# Nanobody substitutions against a Legionella coiled-coil protein

The target is a coiled-coil protein from Legionella.

Target sequence: MISAKDKIANPLKFYTTPSEVELDSELSVDEKVKLLINWLDDINLRIIAESENMPAREEETRFYMAEVERLLHKYQHEQAQQKR

Starting nanobody (VHH), numbered sequentially along the chain: QVQLQESGGGLVQPGSSLRLSCAASGFNFDYKAMHWVRQAPGKGPEWVSIITSYGLKTNYATSVKGRFSISRDNPSKTLYLQMNSLRPEDSAVYYCARLDYSRNTLDQIENPDYRGQGTQVTVSS

Computed backbone of the complex, before any changes:
């Protein structure tokens, strides 16, 4: 069984779209937040690298960015509610 | 209050190594990607390297790839830049910065929000 730690460390290895993270009932809210932050970091890392090397796939990378940001905001809000 | 404090610069000869440090406070360091930017006199900012919030992925400007290594220690809230095989072209003030997820990624690389005084690196022949 693939662990939550492995999924968090390398989201793009285990998920095709951000919505698959939303549907993963084996991840806690805290784990989804960590995963989505790491996914967003990977997107930003690639955007910067492609600007250095004349980008070929910038549109595809940016397409998932908004979806990841939406889900991150959703789970950060839920995370704050749980810590009251 | 977001604070970043760079240190570890100095005057060295070509081929030398230096290790820069960046102490962070006033924000959730563990949840932010961090990057290094450098600025030589009379030039615009030059992005150097980035590391993800959990430290698993890094990337480098082509001018420093293979010579510089970025790392972080989240428990101590500290970012590092190991600089090997230094060249005169590396001479600059080096600043660390957090990635601002509310800003356009490339705009913030081109127009950094410096929060520290930077640390001077001078490589002289």
């Amino acid at each position: 069984m693939i662990s939550a730690k492995d999924k968090i460390a390398n989201p793009l290895k285990f998920y095709t779209t951000p919505s698959e993270v939303e549907l993963d009932s084996e991840l806690s809210v805290d784990e989804k937040v960590k995963l989505l932050i790491n996914w967003l970091d990977d997107i930003n890392l690639r955007i910067i690298a492609e600007s250095e090397n004349m980008p070929a796939r910038e549109e595809e990378t940016r397409f998932y960015m908004a979806e990841v940001e939406r889900l991150l905001h959703k789970y950060q809000h839920e995370q704050a509610q749980q810590k009251r | 209050q977001v604070q970043l404090q760079e240190s570890g610069g100095g005057l060295v000869q070509p081929g030398s190594s230096l290790r820069l440090s960046c102490a962070a406070s006033g924000f959730n360091f563990d949840y932010k990607a961090m990057h290094w930017v450098r600025q030589a006199p009379g030039k615009g900012p030059e992005w150097v390297s980035i590391i993800t919030s959990y430290g698993l992925k890094t990337n480098y400007a082509t001018s420093v790839k293979g010579r510089f290594s970025i790392s972080r220690d989240n428990p101590s809230k500290t970012l590092y830049l190991q600089m090997n095989s230094l060249r005169p072209e590396d001479s600059a003030v080096y600043y660390c910065a957090r990635l601002d997820y509310s800003r356009n990624t490339l705009d913030q690389i081109e127009n950094p929000d410096y929060r520290g005084q930077g640390t001077q690196v001078t490589v002289s022949s």

All structures and binding effects described here are computed predictions, and none has been measured.

## 1. Y54→Q + T105→W

Y54→Q + T105→W is predicted to destabilize the complex relative to the starting design, which remains the baseline. There, Y54 in CDR2 rests against target N38, while T105 in CDR3 hydrogen-bonds to target N44 and packs against N44, I47 and I48. The mutant cannot be placed reliably on the target, so its contacts are unknown. Tryptophan may be too bulky for the threonine's place on the helix, but losing the aromatic ring at 54 could also contribute.

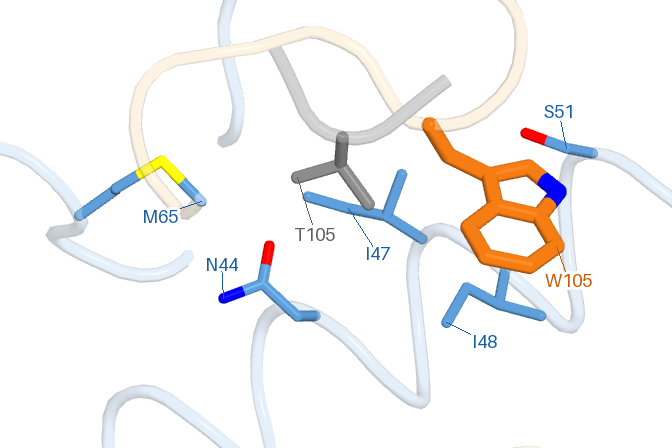
T105→W is shown near target N44, I47 and I48, with the old side chain in gray, the new one in orange and target residues in blue. Dashes in these pictures mark polar contacts in a single prediction; the discussion ignores those that don't recur across predictions.

## 2. T52→S + K57→Y

Predicted affinity falls with T52→S + K57→Y, and the pair is set aside. In the baseline's CDR2, T52 touches target D41 and L45, and K57 forms a salt bridge with target D42. The mutant's binding geometry is uncertain. Serine removes only a methyl group, whereas tyrosine removes the charge that pairs with the aspartate, making position 57 the likelier cause.

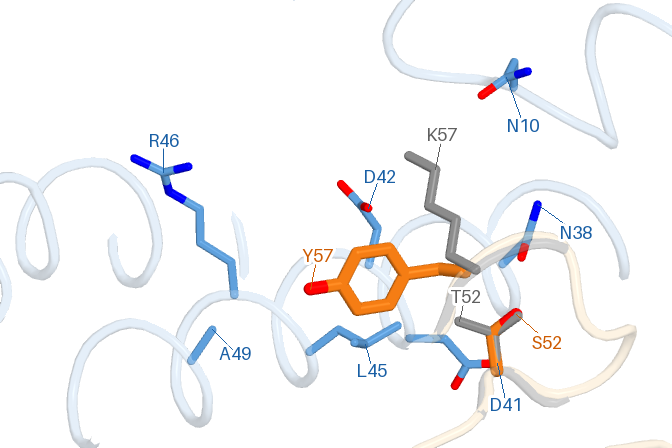
K57→Y + T52→S is overlaid on the baseline pose, near target D41, D42 and L45.

## 3. Y31→F + L56→V

Y31→F + L56→V leaves predicted affinity about the same, so the baseline stands. In CDR1, F31 keeps the tyrosine's contact with target I37 and also reaches K34. In CDR2, V56 meets target A9 as leucine does. Both substitutions preserve nonpolar packing, which suggests that neither the hydroxyl at 31 nor the longer chain at 56 is essential in this background.

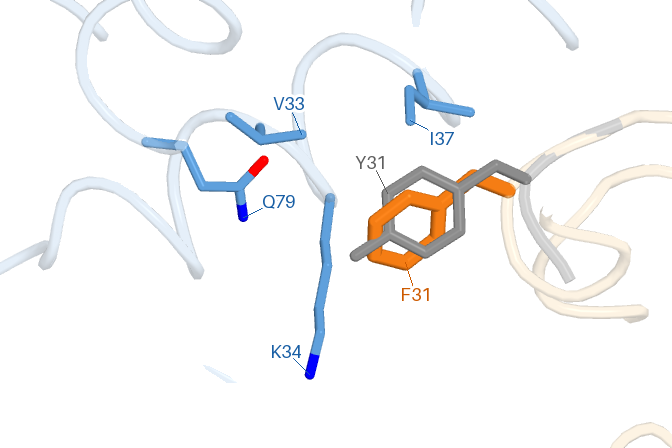
Y31→F is shown with target V33, K34, I37 and Q79.

## 4. Y54→V + L99→I

The combination Y54→V + L99→I is expected to reduce affinity and is not kept. Baseline Y54 lies against target N38, and L99 in CDR3 against target N44. No dependable placement emerges for the mutant. Valine may be too short to cover the asparagine, or isoleucine's branch near the backbone may fit poorly at 99; the two effects cannot be separated.

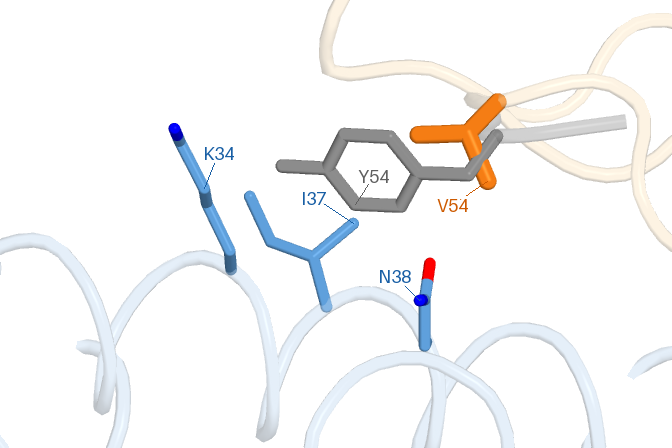
Y54→V appears beside target K34, I37 and N38.

## 5. T52→S + Y54→I

Predicted affinity rises with T52→S + Y54→I, and this mutant becomes the baseline. Binder S52 still touches target D41 but gives up L45, while I54 takes over the tyrosine's packing against target N38.

The gains appear elsewhere. Binder Y31 now contacts target V33 and hydrogen-bonds to Q79, and binder I50 reaches target I48. Smaller side chains in CDR2 may let the nanobody settle more snugly along the helix, although neither substitution can be credited alone. The presence of S52 here also strengthens the suspicion that K57→Y causes the loss in mutant 2.

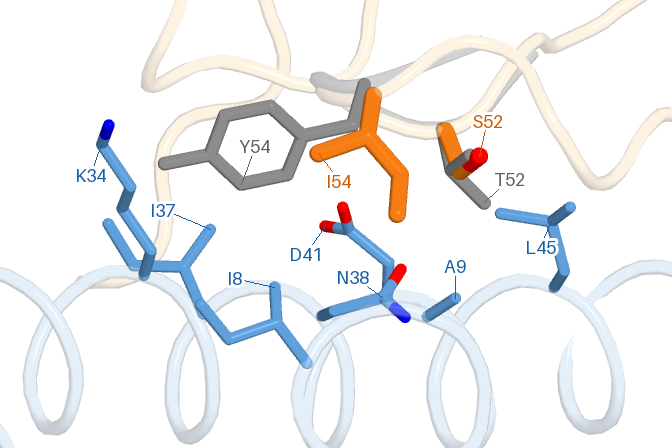
Y54→I + T52→S is shown with target A9, N38, D41 and L45.

## 6. A33→E + I109→W

A33→E + I109→W is predicted to destabilize the complex severely, and both are dropped. In the baseline, A33 in CDR1 only grazes target D41, and I109 in CDR3 packs against target I48. The mutant has no trustworthy bound arrangement, but chemistry suggests a problem at each site. Glutamate would bring a negative charge close to the aspartate, and tryptophan could crowd the packing around target I48.

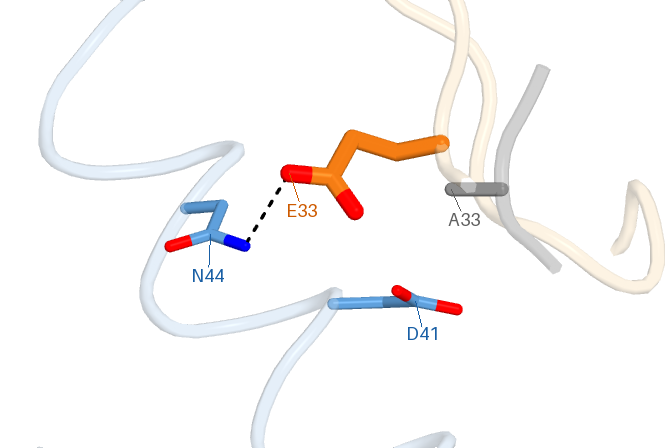
A33→E is drawn next to target D41 and N44.

## 7. S53→R + I54→V

With S53→R + I54→V, predicted affinity falls sharply and the baseline is unchanged. Binder S53 in CDR2 hydrogen-bonds to target D41 through both backbone and side chain, while I54 covers target N38. Where the mutant sits is unresolved. A short hydroxyl side chain suits such a close approach to a carboxylate, and arginine probably cannot reproduce that geometry despite its complementary charge. Valine at 54, also present in mutant 4, may add to the loss.

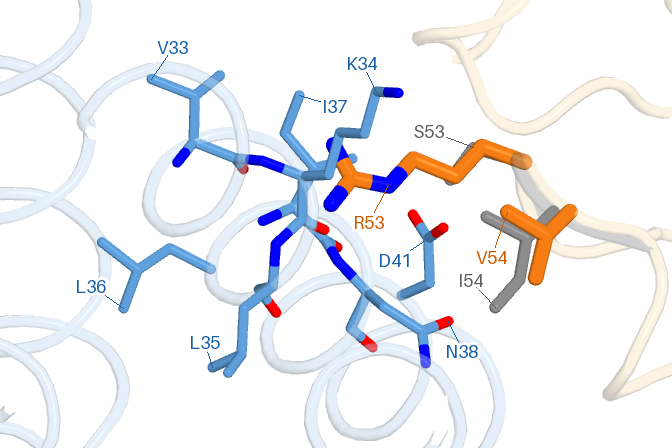
S53→R + I54→V is superimposed on the baseline pose, near target K34, I37, N38 and D41.

## 8. I54→H + T58→K

I54→H + T58→K is expected to reduce affinity greatly and is not carried forward. Binder H54 makes only glancing contact with target N38, where isoleucine packs against it. Position 58 in CDR2 stays at the fringe of target L45 as either threonine or lysine.

Other loops are affected too: binder Y31 loses its packing with target K34 and its hydrogen bond to Q79, and binder Y101 loses target I37. The flat, more polar histidine may fit poorly and shift this end of the interface, though an effect of the added lysine cannot be excluded.

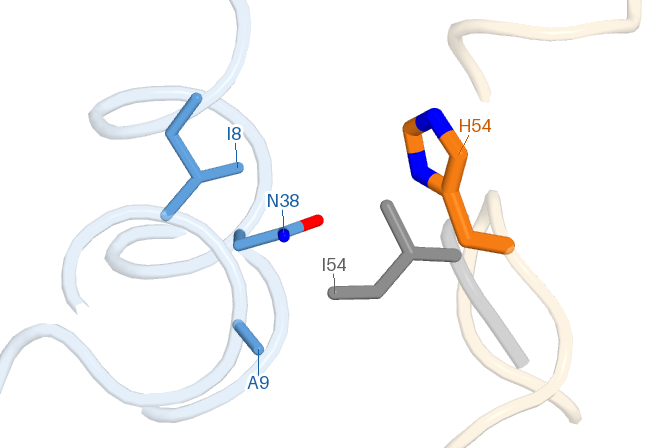
I54→H is shown with target I8, A9 and N38.

## 9. S52→Y + Y101→F

Predicted affinity falls steeply for S52→Y + Y101→F, so the baseline holds. Both original residues meet target D41: S52 packs against it, and Y101 in CDR3 hydrogen-bonds to it while lying against target I37 and L40. The mutant's contacts cannot be assigned with confidence. Phenylalanine lacks the hydroxyl needed for that bond, and a large ring at 52 could obstruct the approach to the same aspartate.

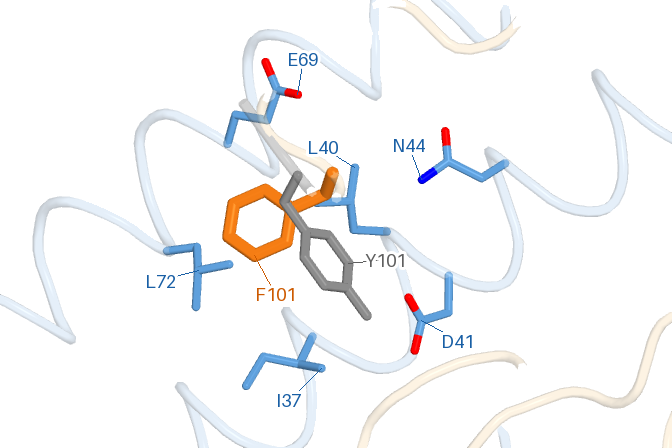
Y101→F appears with target I37, L40, D41 and N44.

## 10. Y31→F + K57→Y

Y31→F + K57→Y is predicted to destabilize the complex strongly and is discarded. Baseline Y31 packs against target V33, K34 and I37 and hydrogen-bonds to Q79, while binder K57 pairs with target D42. The mutant yields no reliable structure of the complex, but its new side chains lack the groups that make those polar links.

Both mutants carrying K57→Y fare poorly, which points to the salt bridge. F31 appears tolerated in mutant 3, but that comparison involves a baseline without the bond to target Q79, so it may cost more here.

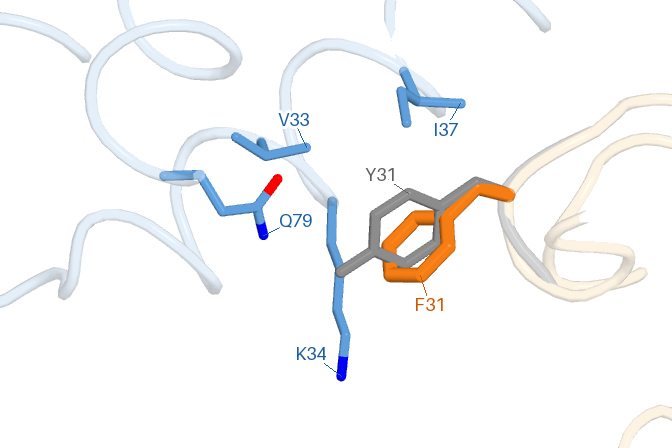
Y31→F is laid onto the baseline pose beside target V33, K34, I37 and Q79.

## 11. Y101→L + L106→G

The CDR3 pair Y101→L + L106→G is expected to reduce affinity by a wide margin, and neither is retained. Baseline Y101 engages target I37, L40 and D41, and L106 covers target I47, I48 and S51. With the mutant's placement uncertain, the explanation rests on chemistry. A leucine side chain cannot hydrogen-bond to the aspartate, while glycine removes a hydrophobic side chain and may loosen the loop.

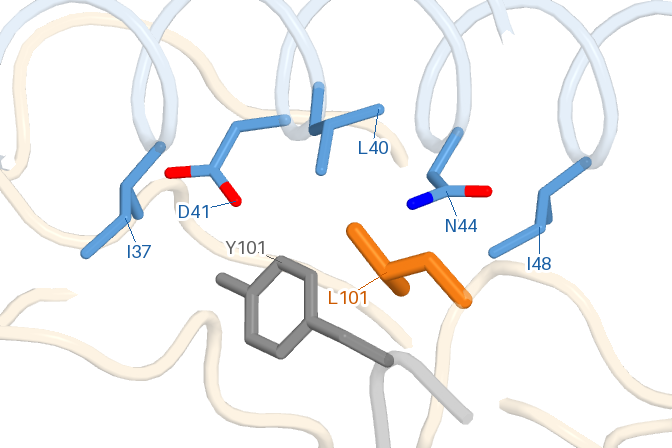
Y101→L is overlaid on the baseline pose with target I37, L40 and D41.

## 12. S52→H + Y101→N

S52→H + Y101→N makes predicted affinity fall far below the baseline, which stays in place. Again the substitutions replace residues that contact target D41, and no convincing bound position is found. Histidine may be too large for the serine's space. Asparagine can form hydrogen bonds, but probably lacks the tyrosine's reach to the aspartate and its broad surface for target I37 and L40.

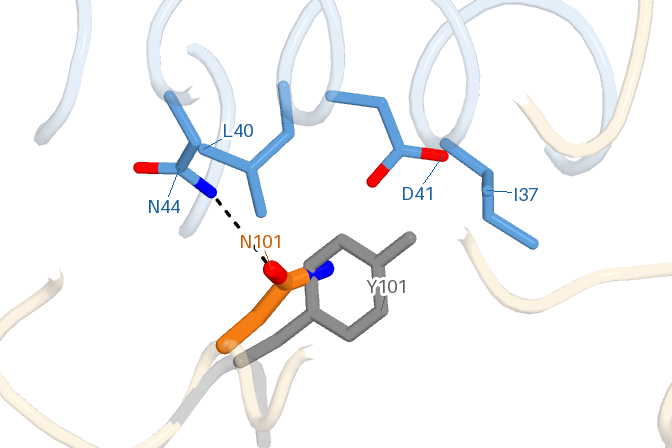
Y101→N is shown near target I37, L40, D41 and N44.

## 13. N59→V + T105→I

N59→V + T105→I is predicted to stabilize the complex, and both substitutions enter the baseline. In CDR2, N59 hydrogen-bonds to the backbone of target L45, whereas V59 packs against target L45, I48 and A49. In CDR3, I105 gives up the threonine's hydrogen bond to target N44 but still packs against N44, I47 and I48.

Elsewhere, binder I54 gains target A9, while binder L99, Y101 and L106 lose their packing with target N44, I37 and I48, respectively. A plausible reading is that this largely nonpolar stretch of helix is better covered by hydrophobic side chains than by polar ones, which must shed water to bind. The share of each substitution is unknown.

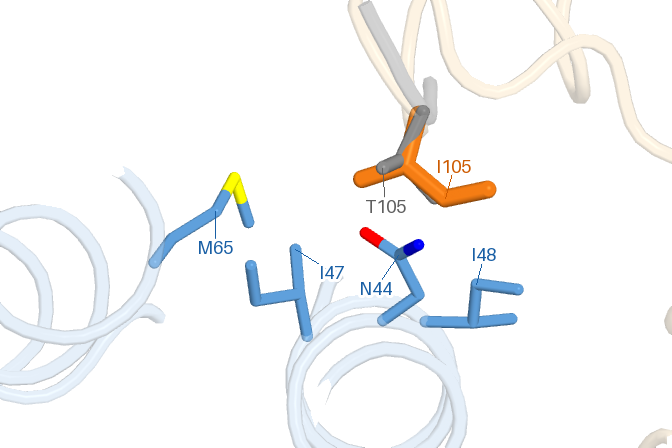
T105→I is drawn with target N44, I47, I48 and M65.

## 14. L56→Q + I105→L

Predicted affinity falls with L56→Q + I105→L, so the baseline keeps L56 and I105. Leucine at 56 packs against target A9, which glutamine hardly reaches. Binder L105 contacts target N44, I47 and I48 just as isoleucine does. Weaker nonpolar contact with the alanine is the more visible explanation, although the altered branching at 105 could also matter.

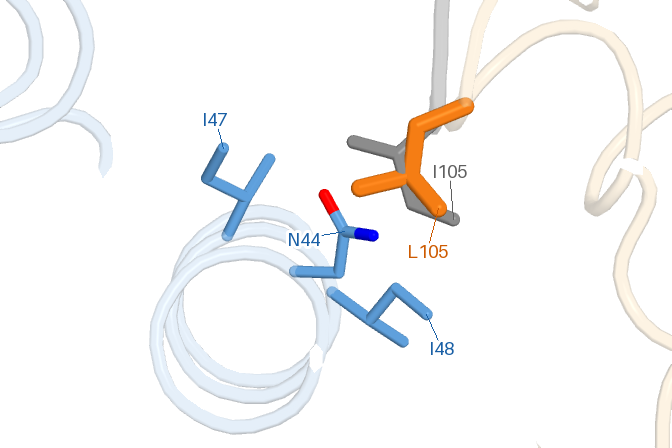
I105→L appears against target N44, I47 and I48.

## 15. S52→R + S53→N

S52→R + S53→N is expected to reduce affinity drastically and is not adopted. Where binder S52 touches only target D41, R52 adds a salt bridge to target D42 and hydrogen bonds to N38 and the backbone of A9. Binder N53, however, loses the serine's hydrogen bonds to target D41 and merely brushes I37, N38 and D41.

Binder Y101 gains packing with target I37 and D41, but Y31 loses its bond to target Q79 and L56 no longer packs against target A9. The arginine's new interactions apparently cannot offset these losses, suggesting that close hydrogen bonding to the aspartate matters more than a longer list of contacts.

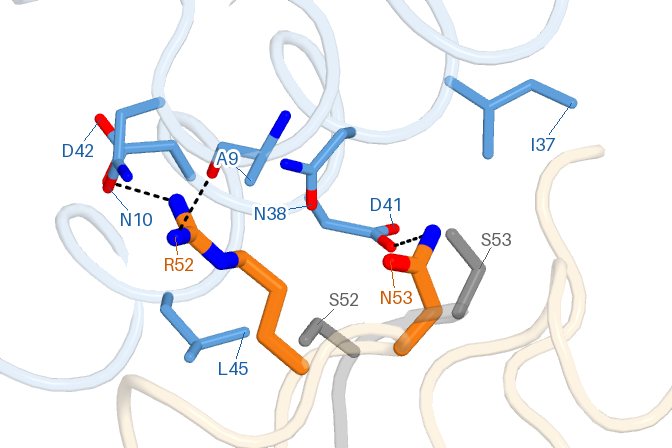
S52→R + S53→N is shown with target A9, N38, D41 and D42.

## 16. T58→V + V59→W

T58→V + V59→W is predicted to destabilize the complex greatly, leaving the baseline as it is. Binder position 58 remains marginal to target L45 with either side chain. W59 retains target A49 but loses the valine's packing against L45 and I48. The indole is probably too large to settle where valine fits, though the substitution at 58 may contribute.

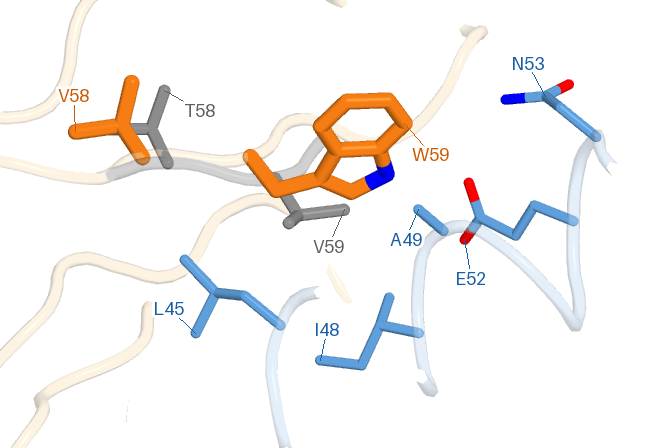
V59→W + T58→V is drawn near target L45, I48 and A49.

## The final design and what the target favors

The best design overall is mutant 13, which carries T52→S + Y54→I + N59→V + T105→I. Its predicted affinity is far higher than that of the starting design, and its interface is modelled with moderate confidence.

Final sequence: QVQLQESGGGLVQPGSSLRLSCAASGFNFDYKAMHWVRQAPGKGPEWVSIISSIGLKTVYATSVKGRFSISRDNPSKTLYLQMNSLRPEDSAVYYCARLDYSRNILDQIENPDYRGQGTQVTVSS

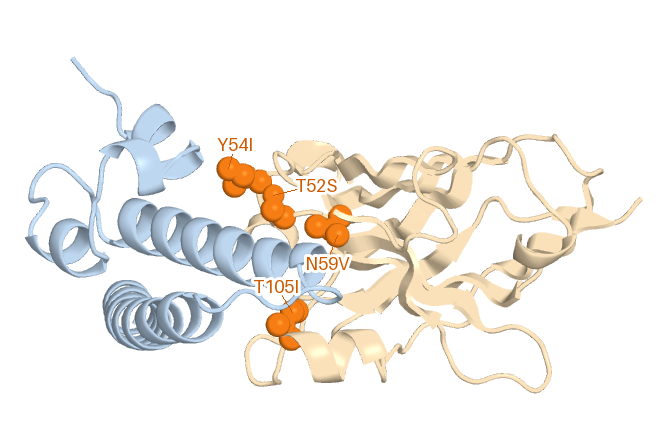
The whole final complex is shown with the target in pale blue, the binder in pale orange and the side chains that differ from the start as orange spheres.

The predictions favor a binder that combines polar contacts to target D41 and D42 with compact hydrophobic packing on either side. Because every mutant changes two residues, preferences at single positions are inferences.

At the acidic center, the favored binder has a small residue at 52, S53 and Y101 to hydrogen-bond with target D41, and K57 to pair with target D42. Over target L45, I47, I48 and A49, it places branched aliphatic V59 and I105, supported by its own W47, I50, L106 and I109. On the other flank, binder I54 and L56 cover target A9, with I54 also on target N38. An aromatic ring at binder position 31 lies against target I37, and tyrosine there can also bond to target Q79.

The predictions argue against bulky replacements at binder positions 52, 53, 59, 105 and 109, an acidic residue at 33, polar replacements at 54 or 56, and glycine at 106. They consistently disfavor mutants that give up S53, K57 or Y101, the binder's polar links to the target's aspartates.